Researcher: The target is the transcriptional repressor smtB homolog, with this sequence: MDEVASAIADPVRREILELLRGTRLTAGEIAGHFPISRPAISRHLRVLRDSGLVHYELVGRQRYYRLDTAPFEALTRWLTGFAEAASWKRHLDALDTEVYRTRRERRTADDATAADHTTTQENTA

The starting minibinder is: SEEVKFLRAMISLFEFNEATERGNIRTLDNIIEQVKELGGEDRKRLMKKALKDKKEVKEIVANILEAKASFQRVLKRKLS

Modeller: Every structure and outcome here is computed, and none rests on a measurement.

Researcher: Should I expect the binder substitutions p.Leu7Met + p.Met10Val + p.Ser70Lys to boost binding?

Modeller: No, expect a steep decline. In the starting binder, Leu7 rests on target Ala9, Met10 grazes target Leu75, and Ser70, on the second helix, hydrogen-bonds to target Asp2. Lysine complements that charge but may be too long for the spot. The variant has no reliable pose, so the cause stays open.

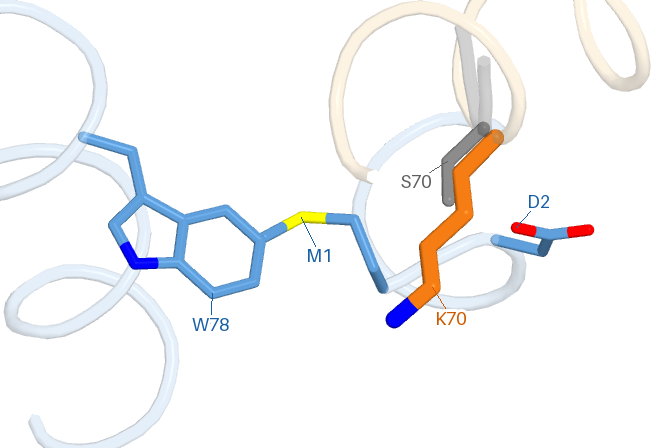
p.Ser70Lys laid onto the earlier pose, with the old side chain gray, the new one orange, and target Met1, Asp2 and Trp78 blue. Each close-up shows one of several predicted models, with close polar atoms joined by dashes; only those that persist from model to model count as bonds in the text.

Researcher: Tell me plainly whether p.Glu3Asp + p.Phe71Leu helps or harms predicted binding.

Modeller: It harms it. Binder Glu3 lies against target Ala9 and Asp10, and binder Phe71 against target Ala5, Ile8 and Leu75. Aspartate keeps the negative charge beside Asp10, while leucine may underfill the nonpolar patch, though the new contacts cannot be placed with confidence.

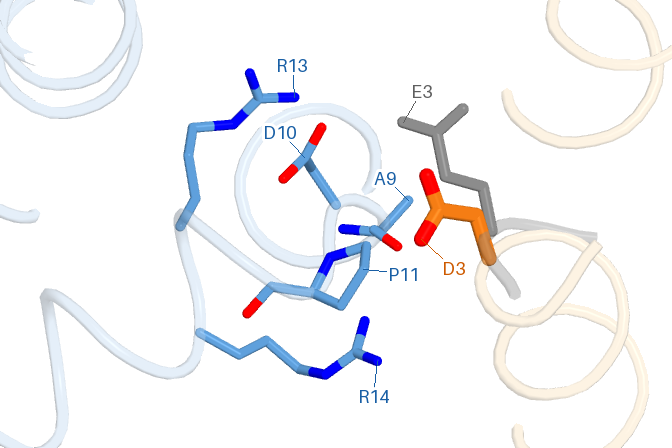
p.Glu3Asp on the earlier pose, with target Ala9, Asp10 and Arg13.

Researcher: Does p.Leu7Tyr + p.Ser70Phe sacrifice predicted binding strength?

Modeller: Yes, modelled strength falls, and no dependable pose emerges. Both substitutions add rings, one by target Ala9 and one by target Met1 and Asp2. Phenylalanine cannot make serine's hydrogen bond to Asp2, which may contribute.

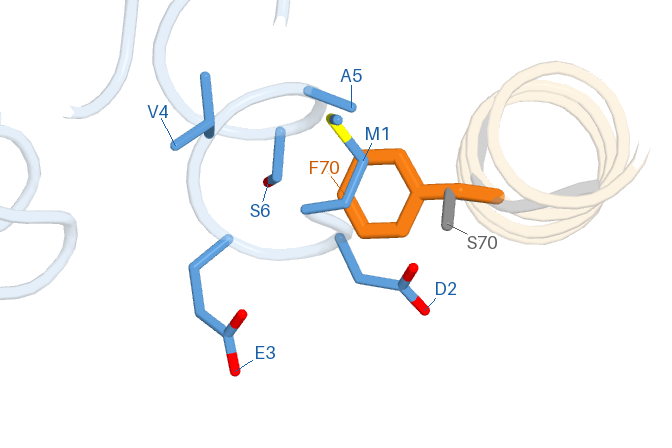
p.Ser70Phe on the earlier pose, with target Met1 through Ser6.

Researcher: Before I order p.Glu3Ile + p.Met10Tyr + p.Phe71Tyr, is it expected to hurt binding?

Modeller: Yes, predicted binding suffers, and the pose shifts. Binder Tyr10 hydrogen-bonds to the backbone of target Pro71, but binder Ile3 finds no lasting partner. Binder Tyr71 leaves the nonpolar patch, and binder Phe6 loses target Ile8 and Ala9. The new contacts apparently fail to repay the lost packing.

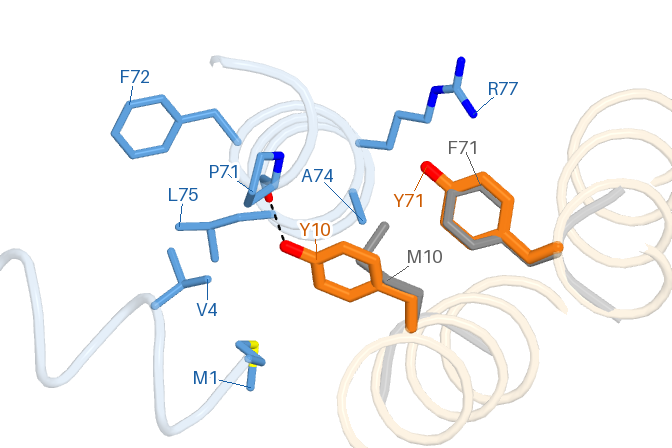
p.Met10Tyr + p.Phe71Tyr with target Pro71, Ala74 and Arg77, the old binder laid onto the new pose.

Researcher: Pick the word for predicted binding with p.Phe14Leu + p.Leu28Glu: stronger or weaker?

Modeller: Much weaker. On the binder's first helix, Phe14 meets target Leu75 and Trp78, and Leu28 meets target Leu92. Shrinking one and charging the other plausibly undermines two hydrophobic contacts at once, although the variant's placement is uncertain.

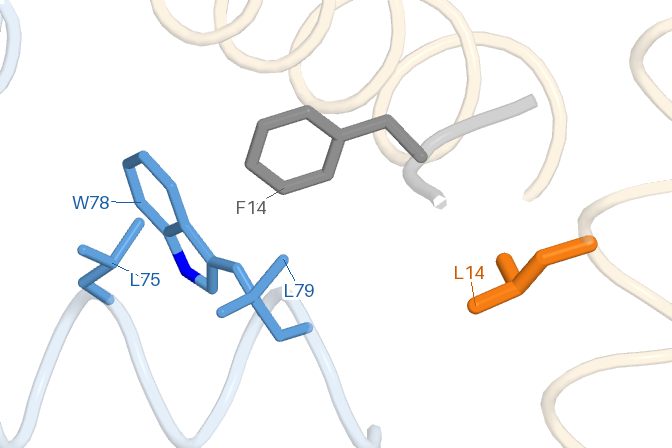
p.Phe14Leu on the earlier pose, with target Leu75, Trp78 and Leu79.

Researcher: Should I expect a boost from p.Leu7Tyr + p.Ala67Met?

Modeller: No, expect a decline. Binder Tyr7 keeps target Ala9 and hydrogen-bonds to the target backbone at Ala5 and Ser6. Binder Met67 settles against target Met1 and Trp78, while binder Ser70 loses its packing. With so much gained, the contacts do not explain the result.

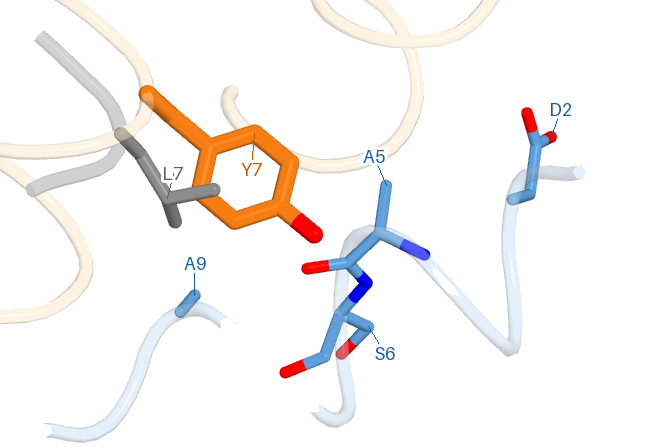
p.Leu7Tyr with target Ala5, Ser6 and Ala9.

Researcher: Does p.Leu38Ser + p.Ser70Asn help or harm modelled binding?

Modeller: It harms it badly. Leu38, in the binder's loop, lies on target Thr102 and Arg103, and serine offers them far less surface. Asparagine may also alter the hydrogen-bond geometry at target Asp2. Without a trustworthy pose, both ideas remain inferences.

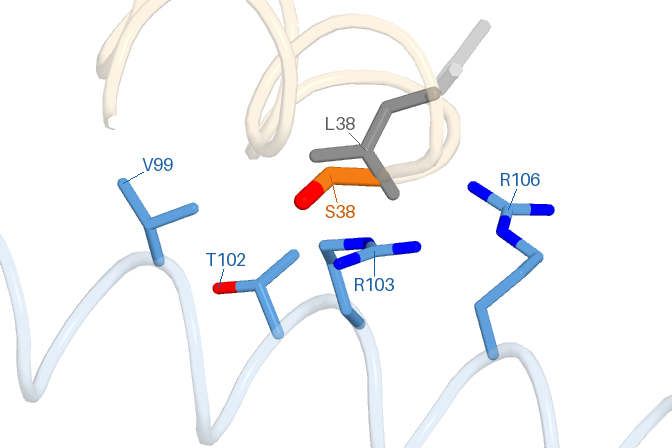
p.Leu38Ser on the earlier pose, with target Val99, Thr102 and Arg103.

Researcher: Does p.Glu21Met + p.Gln34Asn + p.Ala67Gly sacrifice predicted strength?

Modeller: No, predicted strength improves, and this variant replaces the start as the running best. Binder Glu21 has no stable partner, whereas Met21 reaches target Trp88, whose ring suits a flexible nonpolar chain. Binder Asn34 keeps the hydrogen bond to target Arg103, and binder Gly67 brushes target Trp78 instead of Met1. Binder Ser70 loses its packing here too, so that loss is tolerable. No single substitution can claim the gain.

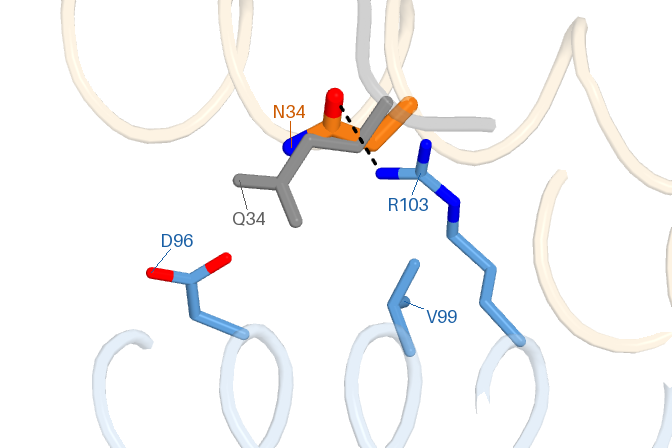
p.Gln34Asn with target Asp96, Val99 and Arg103.

Researcher: Before p.Leu13Phe + p.Asn17Tyr + p.Gly39Tyr goes on the order sheet, is it predicted to hurt?

Modeller: Yes, predicted binding suffers severely, with no convincing pose. In the running best, Leu13 and Asn17 both touch target Phe82, and Asn17 hydrogen-bonds to its backbone. Binder Gly39 has no regular target contact, but glycine permits loop shapes that tyrosine resists. Loop strain is one possible cause.

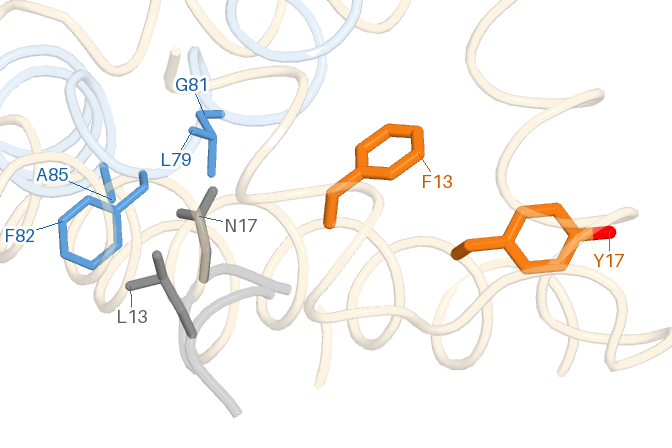
p.Leu13Phe + p.Asn17Tyr on the earlier pose, with target Leu79, Gly81 and Phe82.

Researcher: Is p.Glu3Gln + p.Leu38Ala predicted to be stronger or weaker?

Modeller: Weaker. Binder Gln3 swaps repulsion from target Asp10 for a hydrogen bond, but gives up a salt bridge to target Arg13. Binder Ala38 hardly reaches target Thr102 and Arg103, and binder Lys49 loses its bridge to target Glu98. The losses seem to outweigh the relief.

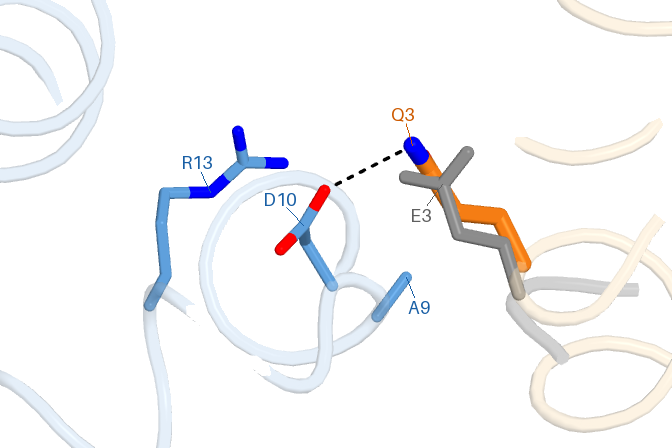
p.Glu3Gln with target Ala9, Asp10 and Arg13.

Researcher: Should I expect p.Asn17Tyr + p.Met21Ile + p.Ile60Asn to boost binding?

Modeller: No, a decline is predicted. Binder Tyr17 stays on target Gly81 and Phe82 without the backbone hydrogen bond. Binder Met21 and Ile60 both cover target Trp88, but branched Ile21 loses touch and polar Asn60 only skims it. Uncovering that ring may be part of the cost.

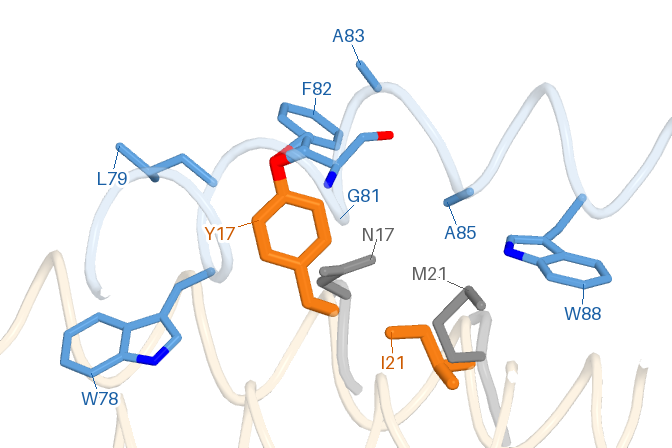
p.Asn17Tyr + p.Met21Ile with target Gly81, Phe82 and Trp88.

Researcher: Plainly, does p.Met21Arg + p.Leu46Ser + p.Asn63Leu help or harm?

Modeller: It greatly harms predicted binding and leaves the pose unresolved. Binder Leu46 sits among target Glu98, Val99 and Thr102, a space serine probably cannot fill. The variant also puts a charge where Met21 meets target Trp88, and a nonpolar group where Asn63 meets target Arg77. Any of these could matter.

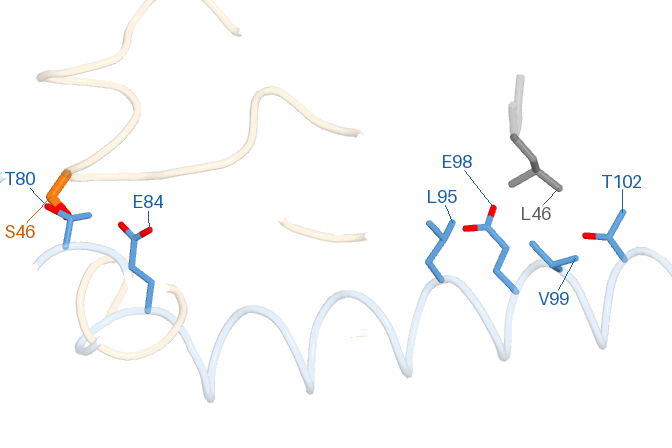
p.Leu46Ser on the earlier pose, with target Glu98, Val99 and Thr102.

Researcher: Does p.Met10Phe + p.Phe16Arg sacrifice computed strength?

Modeller: No, computed strength improves, and both join the running best. Binder Met10 only grazes target Leu75 and Leu79, whereas Phe10 sits against Leu79. Binder Arg16 gives up phenylalanine's contact with target Phe82, and binder Met21 slips off target Trp88. The new ring may fill a hydrophobic gap while arginine suits solvent, but their effects cannot be separated.

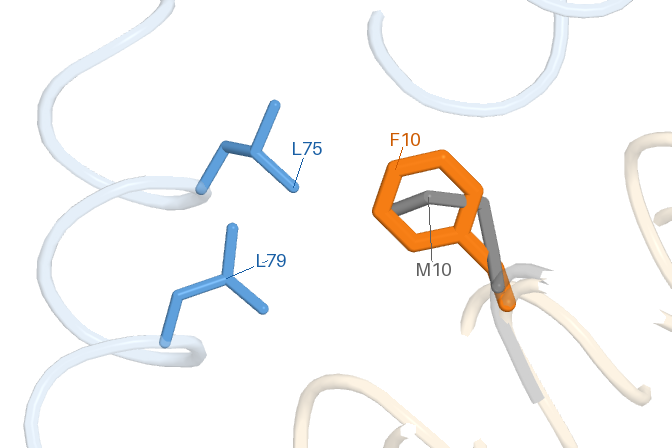
p.Met10Phe with target Leu75 and Leu79.

Researcher: Before I order p.Arg45Asn + p.Glu66Phe + p.Arg73Lys, does it hurt predicted binding?

Modeller: Yes, a great deal. Binder Asn45 loses the salt bridge to target Glu98. Binder Phe66 loses both the bridge to target Arg77 and contact with target Trp78. Binder Lys73 keeps the bridge to target Asp2, so the two broken charge pairs are the likelier explanation.

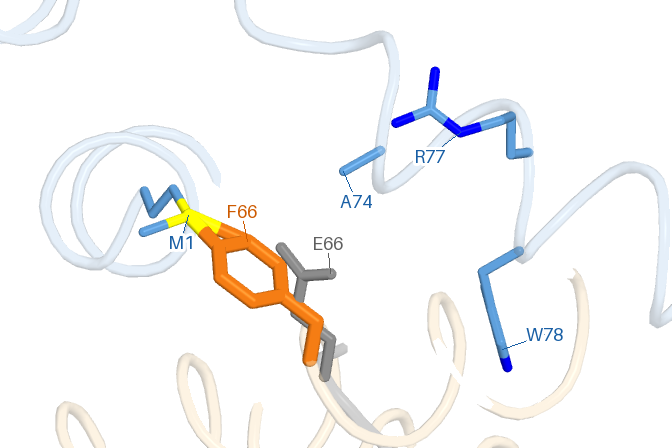
p.Glu66Phe with target Met1, Arg77 and Trp78.

Researcher: Pick the prediction for p.Leu13Phe + p.Phe71Tyr: stronger or weaker?

Modeller: Far weaker. Binder Phe13 adds target Leu79 to its Phe82 contact, while binder Tyr71 keeps target Ala5 and Trp78 but loses Leu75. A hydroxyl may be unwelcome in that nonpolar patch, though the contacts hardly explain so large a drop.

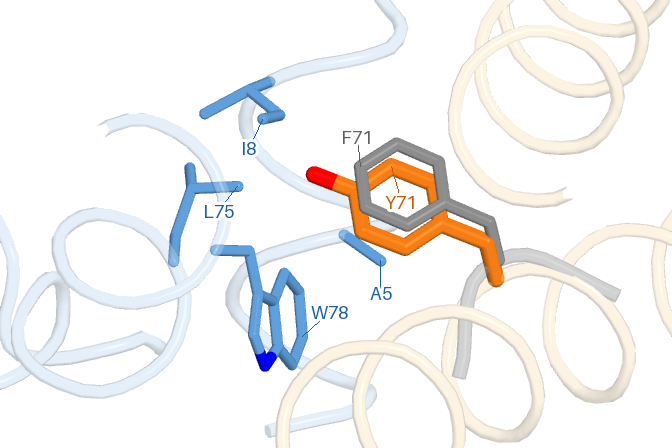
p.Phe71Tyr with target Ala5, Ile8, Leu75 and Trp78.

Researcher: Should I expect p.Leu13Phe + p.Asn17Tyr + p.Thr20Ile to boost binding?

Modeller: Yes, a boost is predicted, and this becomes the running best. Binder Phe13 spans target Trp78, Leu79 and Phe82. Binder Tyr17 trades the backbone hydrogen bond for added contact with Trp78, and binder Ile20 reaches Phe82 where threonine has no steady partner. Elsewhere, binder Met21 regains target Trp88. The three new side chains seem to form a continuous hydrophobic surface. Both aromatic substitutions also appear in losing variants, so the accompanying changes evidently matter.

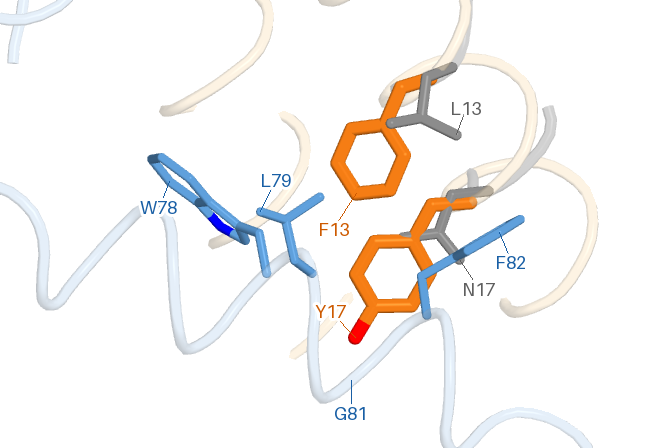
p.Leu13Phe + p.Asn17Tyr with target Trp78, Leu79, Gly81 and Phe82.

Researcher: Tell me whether p.Arg16Lys + p.Ala19Glu helps or harms.

Modeller: Neither, really: predicted binding is about equal, and the running best stays. Either basic residue at binder position 16 merely brushes target Phe82, and neither residue at binder position 19 engages the target. Both sites appear peripheral.

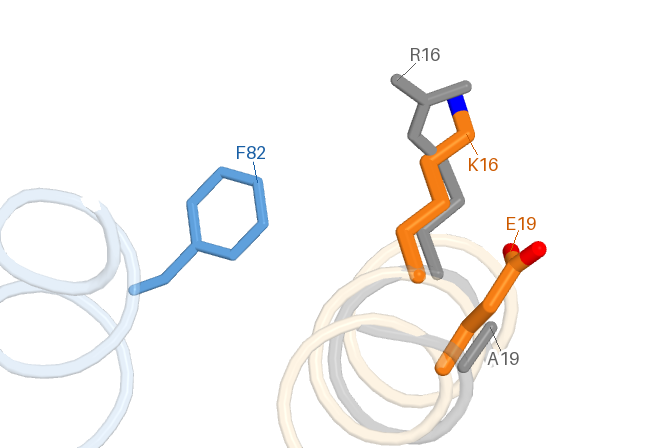
p.Arg16Lys + p.Ala19Glu with target Phe82.

Researcher: Does p.Glu3Met + p.Phe10Ile + p.Phe71Glu sacrifice modelled strength?

Modeller: Yes, heavily, and no credible pose results. Methionine cannot replace binder Glu3's salt bridge to target Arg13, isoleucine removes the ring lying on target Leu75, and glutamate brings charge toward target Met1 and Ala5. Each is a plausible liability.

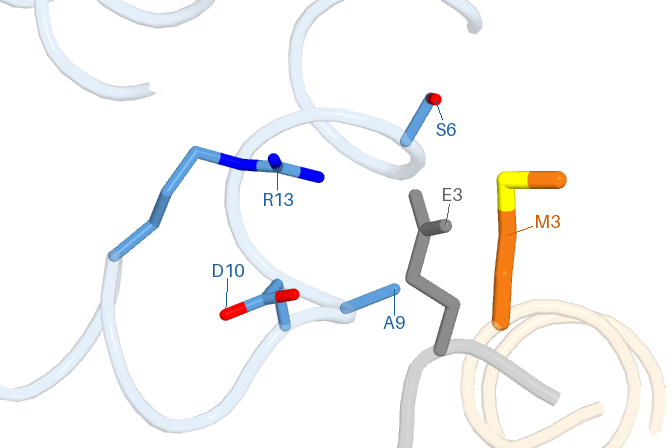
p.Glu3Met with target Ala9, Asp10 and Arg13.

Researcher: Before I order p.Phe13Leu + p.Phe14Leu + p.Gly67Ala, is it expected to hurt?

Modeller: Yes, predicted binding drops sharply. Binder Leu13 and Leu14 both keep target Trp78, but Leu13 loses target Leu79 and Phe82. Binder Ala67 skims target Met1 instead of Trp78. Binder Ile20 also leaves Phe82, and binder Asn63 loses a backbone hydrogen bond with Trp78. The aromatic cluster seems to loosen, through the smaller leucines, alanine's added methyl, or both.

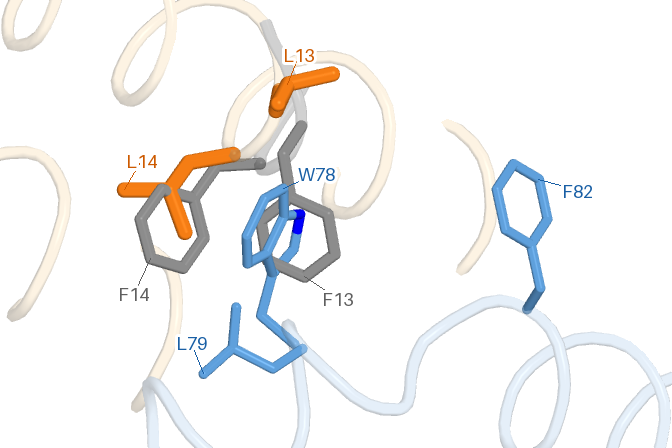
p.Phe13Leu + p.Phe14Leu with target Trp78, Leu79 and Phe82.

Researcher: Which design is best overall?

Modeller: The one carrying p.Met10Phe + p.Leu13Phe + p.Phe16Arg + p.Asn17Tyr + p.Thr20Ile + p.Glu21Met + p.Gln34Asn + p.Ala67Gly. It is predicted to be far better than the start, with a confidently modelled interface.

Its sequence is: SEEVKFLRAFISFFERYEAIMRGNIRTLDNIIENVKELGGEDRKRLMKKALKDKKEVKEIVANILEGKASFQRVLKRKLS

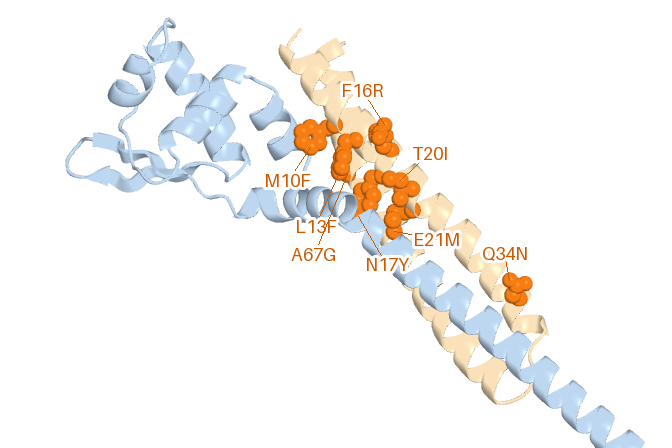
The final complex, with the target pale blue, the binder pale orange, and side chains that differ from the start as orange spheres.

Researcher: What does this target want from a binder?

Modeller: The predictions favor a long hydrophobic face with an aromatic centre. Binder Phe10, Phe13, Phe14, Tyr17 and Ile20 cover target Leu75, Trp78, Leu79 and Phe82. Binder Met21, Val57 and Ile60 surround target Trp88, and binder Leu28, Ile31, Val35, Leu38 and Leu46 follow the target from Leu92 to Arg103. At the other end, binder Phe6, Leu7 and Phe71 meet the target's first residues.

They also favor complementary polar groups along that face: binder Glu3 for target Arg13, binder Asn34 and Glu37 for target Arg103, binder Arg45 and Lys49 for target Glu98, and binder Ser70 and Arg73 for target Asp2.

Because the substitutions come in groups, advice on any single position is tentative. Still, the predictions argue against replacing binder Ser70 or Phe71, making the hydrophobic contacts small or polar, and removing salt bridges.